Researcher: The target is a DUF4873 domain-containing protein from Streptomonospora salina: MSGMGDDEEEYHGPATVVAGGAEAAVEVHVSGHFDPLVGGYRWVGRISADPAVDAAYAAGDTAAVVRTPDGYAAEGKLTETNVWGGYRIVGTGTPPFAVPQVAPDD

The starting design is a 94-residue minibinder: SIKEEIEEALEEFMDEVEKYFPGKKKKVKKFKKTAKEKRKYLFENVSDKLLKLFLKYVKKIHKNLKKQADRGISFKEVYWDLEEAFKKVIKEAN

The two are predicted to dock like this:
């Protein structure tokens, strides 16, 4: 694995996160790759600090939907806070942004 | 000096990155090069007060890397942490 031909798809920009029934406008950085063991995508990201996400996480509502521009969305799990006061999120399946070989074909 | 402390802290951080991502030598080499270029920019454009803030961020992301290595932190996430540290300091300078 040389790493230079390793084309992990990512999105960095505005998003809406829904957690614990609350909707928050945040900044996200999300990256995904195809995992042959799962037979699908696996994705990880971070969500900027937001009081509504804090409240949901503190209440144990770790399921979160990330929505990015152009109608993309995916559910992930808030796993922990990050060093910047926001959250780490992980998910499986199609990530919440355009992936040229999977999403546009549909 | 604060600049020497930053150089040492970045070197220690990059050594840790190399330790946890041995299969990504090419990516780590590029990461080190990019970090060195951005560090030079900070040294030329950012006050000592903000350089002290940057040093704190580098130590914080290094501590987080050690904490998260057993929990499956990816190289991409580590790259994002340093990128964010630079971004926050540059934003404060502007």
């Amino acid at each position: 694995m040389s790493g230079m031909g390793d084309d992990e798809e990512e999105y960095h920009g505005p998003a809406t996160v829904v957690a614990g029934g609350a909707e928050a406008a945040v900044e996200v950085h999300v990256s995904g790759h195809f995992d042959p063991l799962v037979g699908g995508y696996r994705w990880v990201g971070r969500i900027s600090a937001d009081p509504a996400v804090d409240a949901a996480y503190a209440a144990g509502d770790t399921a979160a939907v990330v929505r990015t521009p152009d109608g993309y969305a995916a559910e992930g799990k808030l796993t922990e806070t990050n060093v910047w006061g926001g959250y780490r999120i992980v998910g499986t399946g199609t990530p919440p942004f355009a992936v040229p070989q999977v999403a546009p074909d549909d | 000096s604060i600049k020497e402390e930053i150089e040492e802290a970045l070197e220690e951080f990059m050594d840790e990155v190399e330790k946890y991502f041995p299969g990504k030598k090419k990516k780590v080499k590029k990461f080190k090069k990019t970090a060195k270029e951005k560090r030079k920019y900070l040294f030329e454009n950012v006050s000592d007060k903000l350089l002290k803030l940057f040093l704190k961020y580098v130590k914080k992301i290094h501590k987080n890397l050690k904490k998260q290595a057993d929990r499956g932190i990816s190289f991409k996430e580590v790259y994002w942490d340093l990128e964010e540290a630079f971004k926050k300091v540059i934003k404060e300078a502007n």

Where does it sit?

Modeller: Mainly its third and fourth helices cover target strands bearing Glu10, His29, Arg46 and Arg88, and a loop bearing Val83 and Trp84. All structures and outcomes here are predictions, so experiments might show something different.

Researcher: Do the mutations K26L and Y57E make it a weaker binder? Its Lys26 has no steady contact, while Tyr57 rests against target Trp84.

Modeller: Yes, it is predicted to be weaker. Glu57 hydrogen-bonds to target Trp84, but binder Asp81 loses its hydrogen bond to that ring and Glu84 its packing. Aromatic cover may suit it better, though neither mutation is isolated.

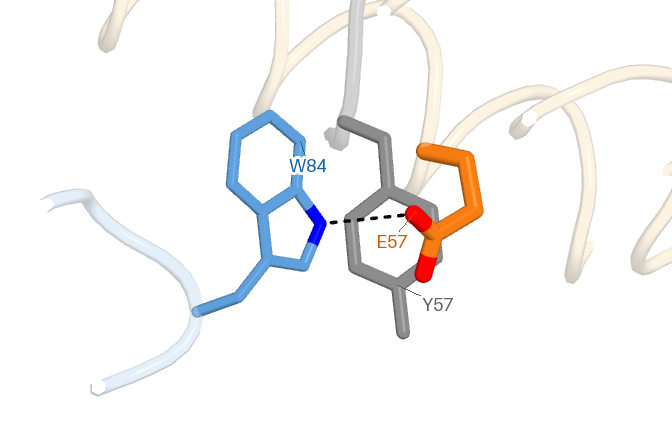
Y57E beside target Trp84, with the old side chain gray, the new one orange and target residues blue. Each close-up shows one of several predicted models, with close polar atoms joined by dashes; only those that persist from model to model count as bonds in the text.

Researcher: Binder Gln68 hydrogen-bonds to target Glu80. Do K26R and Q68I undermine the working design?

Modeller: No, the variant keeps pace in the predictions and is not adopted. Ile68 only grazes target Glu80 and Arg88. A salt bridge gained to target Arg46 may offset one lost to target Asp6.

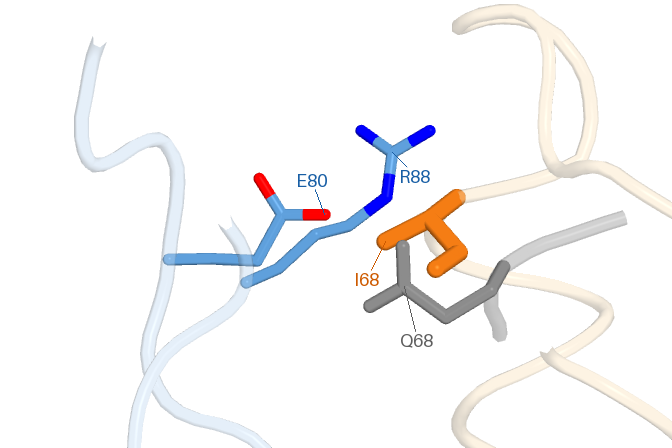
Q68I near target Glu80 and Arg88.

Researcher: Binder Asn64 lies against target Val83, and binder Arg71 brushes target Glu80 and Arg88. Do N64Y and R71K improve or spoil binding?

Modeller: They seem to do neither, as modelled, so the starting design stays. Tyr64 meets target Asn82 and Val83 and hydrogen-bonds to Glu80, while binder Gln68 loses that bond, perhaps an even trade.

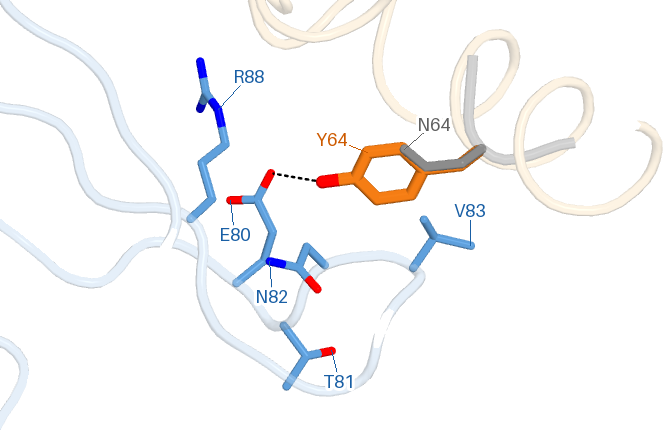
N64Y with target Glu80, Asn82 and Val83.

Researcher: Binder Asp81 forms a salt bridge with target Arg46 and a hydrogen bond with target Trp84, which binder Lys88 also touches. Is binding weaker with D81S and K88R?

Modeller: Yes, predicted binding is weaker. The new arginine still meets the tryptophan, but Ser81 hardly reaches either partner. Losing the carboxylate probably matters, even though binder Glu84 now pairs with target Arg46.

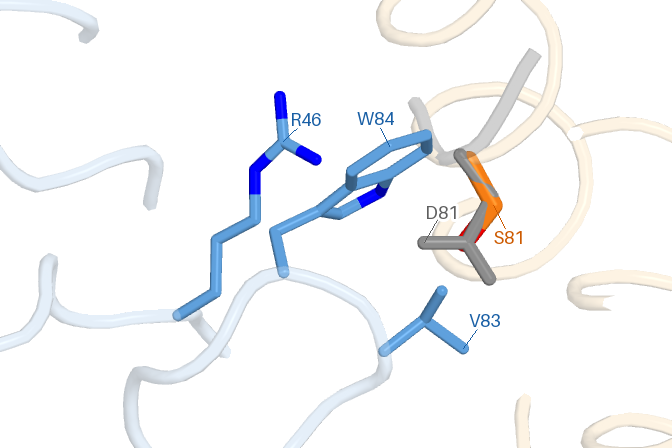
D81S with target Arg46 and Trp84.

Researcher: Do Q68K, E77A and E83D undermine the interface? Besides Gln68's hydrogen bond, binder Glu77 touches target Val44 and pairs with target Arg88, while binder Glu83 skims target His29.

Modeller: Yes, severely, according to the predictions. No reliable placement emerges, so there are no contacts to interpret. Removing Glu77's charge is one plausible cause.

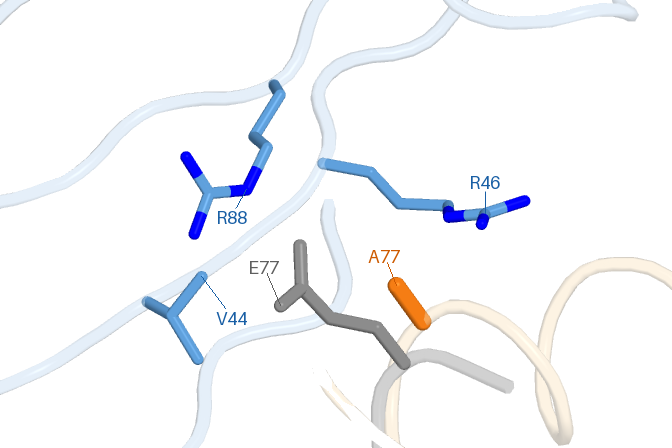
E77A with target Val44, Arg46 and Arg88.

Researcher: Does Q68I with S74T tend to improve or spoil binding? Binder Gln68 still bonds to target Glu80, and Ser74, in a binder loop, just reaches target Val44.

Modeller: It tends to improve predicted binding, and this becomes the working design. Both new side chains make only glancing contact. Binder Ile61 gains packing against target Val83, the Gly72 backbone bonds to target Arg88, and Glu84 pairs with target Arg46, though the salt bridge to target Asp6 goes. The benefit may be indirect, through altered seating.

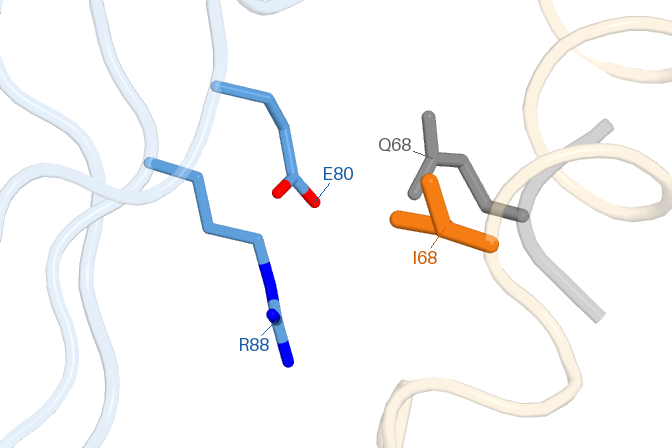
Q68I beside target Glu80 and Arg88.

Researcher: Binder Trp80 lies across target His29, Val30, Ser31, Gly45 and Arg46, hydrogen-bonding to Glu10 and His29. Binder Glu84 and Ala85 touch target Trp84. Do W80M, E84Q and A85V weaken binding?

Modeller: Yes, it is predicted to be far weaker, with no dependable bound arrangement. Methionine lacks the indole's broad face and hydrogen-bond donor, a likely cost, but Glu84's charge disappears too.

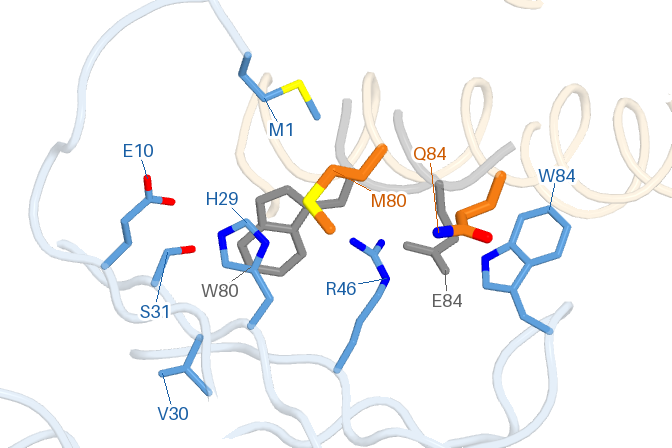
W80M and E84Q with target Glu10, His29, Arg46 and Trp84.

Researcher: Do Y57V and N64I undermine what binder Tyr57 and Asn64 do against target Trp84 and Val83, respectively?

Modeller: Yes, computed binding falls sharply. Both replacements keep those partners, but binder Ile61 loses target Trp84. The packing there may loosen, although the contacts hardly explain so large a drop.

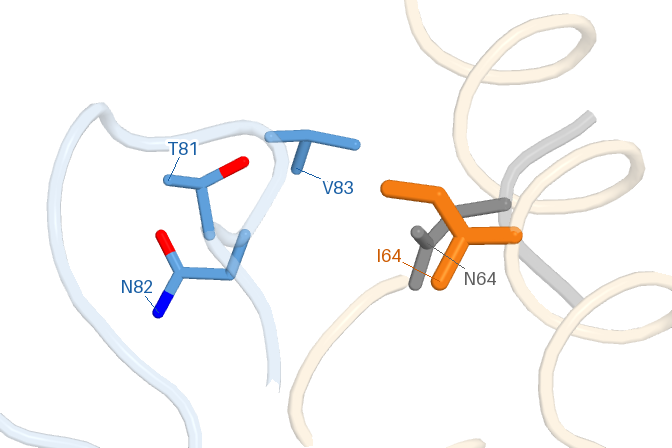
N64I with target Thr81, Asn82 and Val83.

Researcher: Do K76S, E77D and A85K improve or spoil things? Binder Lys76 touches target Glu8 and pairs with Glu10, binder Glu77 pairs with target Arg88, and binder Ala85 meets target Trp84.

Modeller: They spoil predicted binding badly, leaving the placement uncertain. Shorter side chains may break the salt bridges, and lysine may crowd the tryptophan, but these effects cannot be separated.

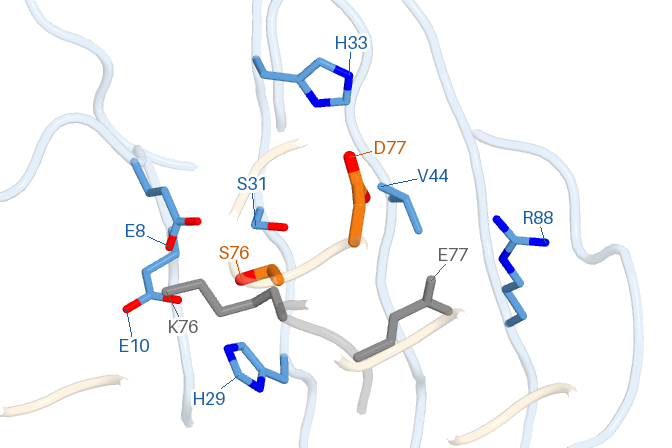
K76S and E77D with target Glu8, Glu10, Val44 and Arg88.

Researcher: Binder Asn64 touches target Val83, and binder Lys88 touches target Trp84. Do N64Y and K88R give a weaker binder?

Modeller: Not weaker; predicted stronger, in fact, and both are carried forward. Tyr64 spans target Asn82 and Val83, the new arginine stays against the tryptophan, and binder Arg71's backbone bonds to target Arg88. Broader loop coverage may help. Each mutation appears earlier in a variant without benefit, so context seems to matter.

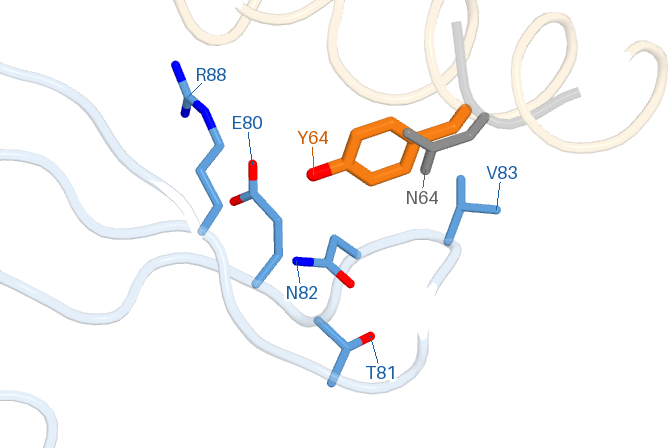
N64Y near target Asn82, Val83 and Arg88.

Researcher: Do E77V and W80Y undermine the working design? Its Glu77 pairs with target Arg88, and its Trp80 covers the target strands.

Modeller: Yes, heavily, as modelled. The binder shifts: Tyr80 meets target His12 and His29, while Val77 merely brushes target Ser31. The original salt bridge and large ring probably help hold the helix in register.

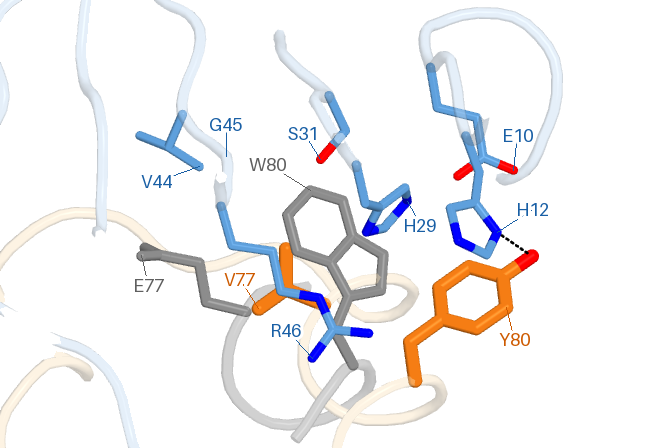
W80Y and E77V with target His12, His29 and Ser31.

Researcher: Do E37K, I73A and E92A improve or spoil binding? Binder Glu37 and Glu92 make no lasting contact, and its loop residue Ile73 grazes target Arg88.

Modeller: They improve it in the predictions, and all join the working design. Ala73 grazes the same arginine and the others remain out of contact, so the contacts do not explain the gain.

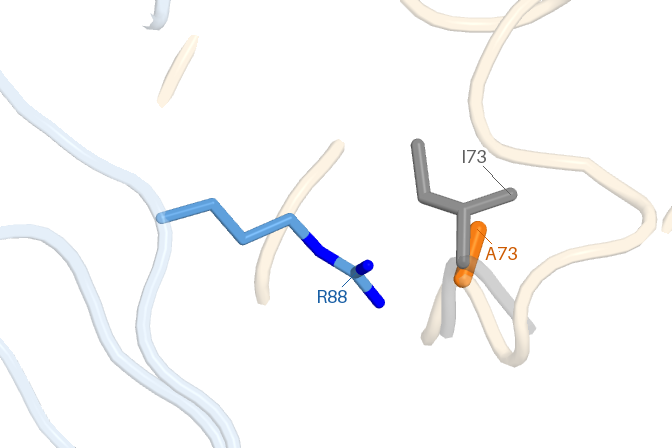
I73A beside target Arg88.

Researcher: Is binding weaker with K24M and K76E? Binder Lys24 has no steady partner, while Lys76 touches target Glu8 and pairs with Glu10.

Modeller: Not weaker, just about equivalent as computed, so the working design stands. Glu76 sits near the like charge of target Asp7, and binder Trp80 loses its bond to target Glu10. The lysine's salt bridge thus appears dispensable here.

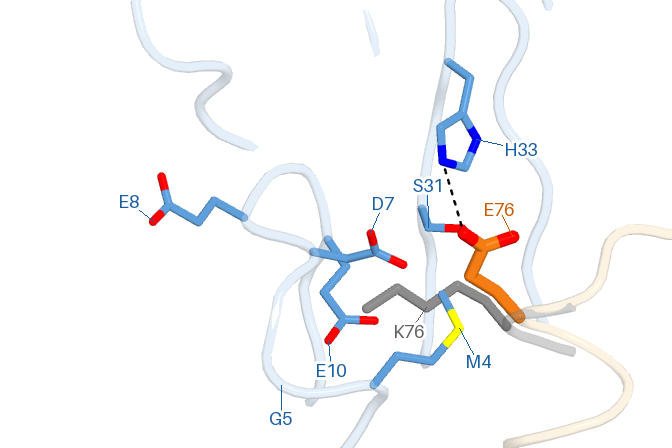
K76E with target Asp7, Glu8 and Glu10.

Researcher: Do G23Y, K24Y and K60I undermine binding? Of these binder positions, only Lys60 has a steady contact, with target Val83.

Modeller: Yes, they are predicted to. Ile60 keeps that contact, but binder Ile61 loses it, and neither tyrosine engages the target. Disturbed packing or loss of the flexible loop glycine could be responsible.

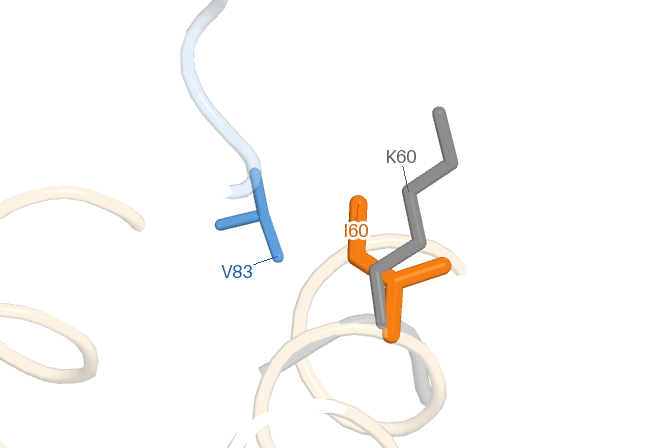
K60I beside target Val83.

Researcher: Binder Lys60 and Tyr64 share target Val83, and the tyrosine also covers target Asn82. Do K60L and Y64I improve or spoil binding?

Modeller: They greatly spoil modelled binding. Both still touch target Val83, but the Asn82 contact goes. Binder Ile61 loses target Val83, and binder Ile68 and Arg71 lose contacts with target Arg88. Hydrophobicity alone seems insufficient without the matching shape.

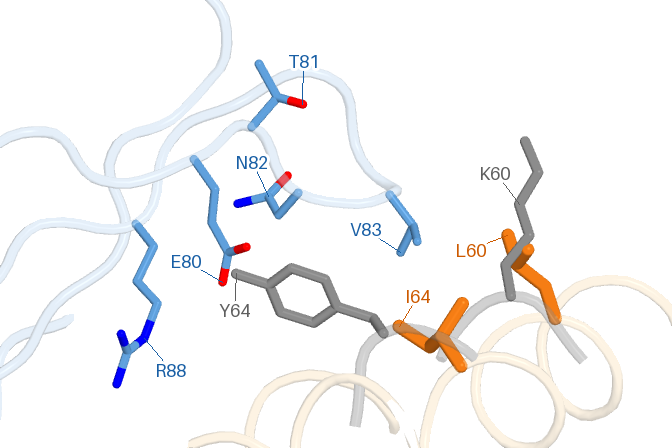
Y64I and K60L with target Asn82, Val83 and Arg88.

Researcher: Do E77I and A85I make the binder weaker? Its Glu77 meets target Val44 and Arg88, and its Ala85 meets target Trp84.

Modeller: Yes, much weaker in the predictions. Ile77 lies against target Val44, Arg46 and Arg88, and binder Ile85 keeps the tryptophan. Binder Tyr64 leaves target Val83 for Arg46 and Glu80. Salt bridges to target Arg88 and Glu80 vanish, and packing probably cannot replace them.

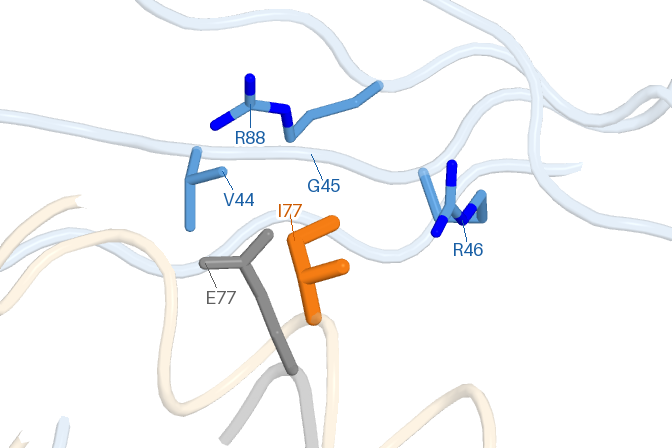
E77I with target Val44, Arg46 and Arg88.

Researcher: Do K60D and E77F undermine what binder Lys60 does at target Val83 and binder Glu77 at target Arg88?

Modeller: Yes, the predicted loss is large. Asp60 scarcely reaches the valine. Phe77 covers target Val44, Gly45 and Arg88 but offers no countercharge, a likely cost, and binder Trp80 loses its bond to target Glu10.

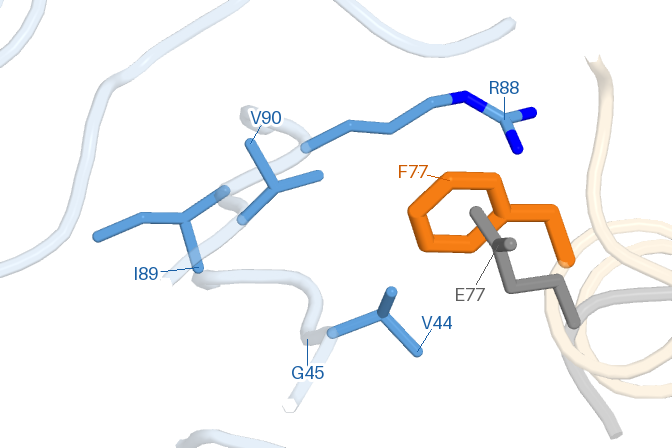
E77F with target Val44, Gly45 and Arg88.

Researcher: Which design is best overall?

Modeller: The one carrying E37K, N64Y, Q68I, I73A, S74T, K88R and E92A, predicted to bind far better than the start, with a confidently modelled interface: SIKEEIEEALEEFMDEVEKYFPGKKKKVKKFKKTAKKKRKYLFENVSDKLLKLFLKYVKKIHKYLKKIADRGATFKEVYWDLEEAFKRVIKAAN

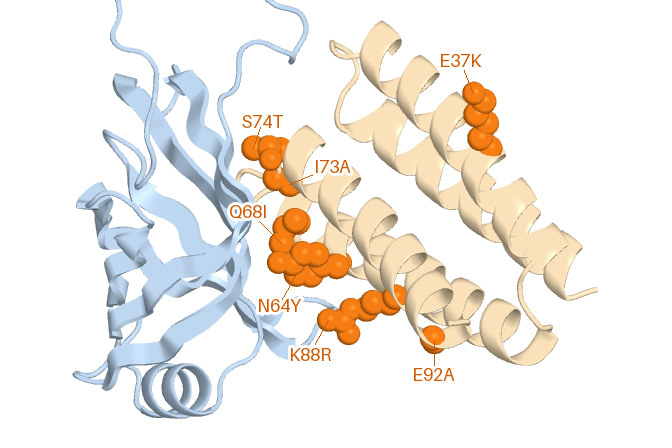
The final complex, with the target pale blue, the binder pale orange and side chains that differ from the start as orange spheres.

Researcher: What does this target want from a binder?

Modeller: The predictions favor a broad aromatic, binder Trp80, across the strands, with acids facing the target's arginines: binder Glu77 for target Arg88, and binder Asp81 and Glu84 for target Arg46. They also favor enclosing the target's Asn82, Val83 and Trp84 with binder Tyr57, Lys60, Ile61, Tyr64, a small Ala85 and Arg88, while the binder's loop backbone at Arg71 and Gly72 bonds to target Arg88.

They disfavor replacing binder Glu77, Trp80 or Asp81, shrinking Tyr57, exchanging Lys60, enlarging Ala85 or putting isoleucine at 64, though these mutations all come with others, so individual blame is inferred. Above all, avoid trading the charge pairing at binder position 77 for hydrophobic contact.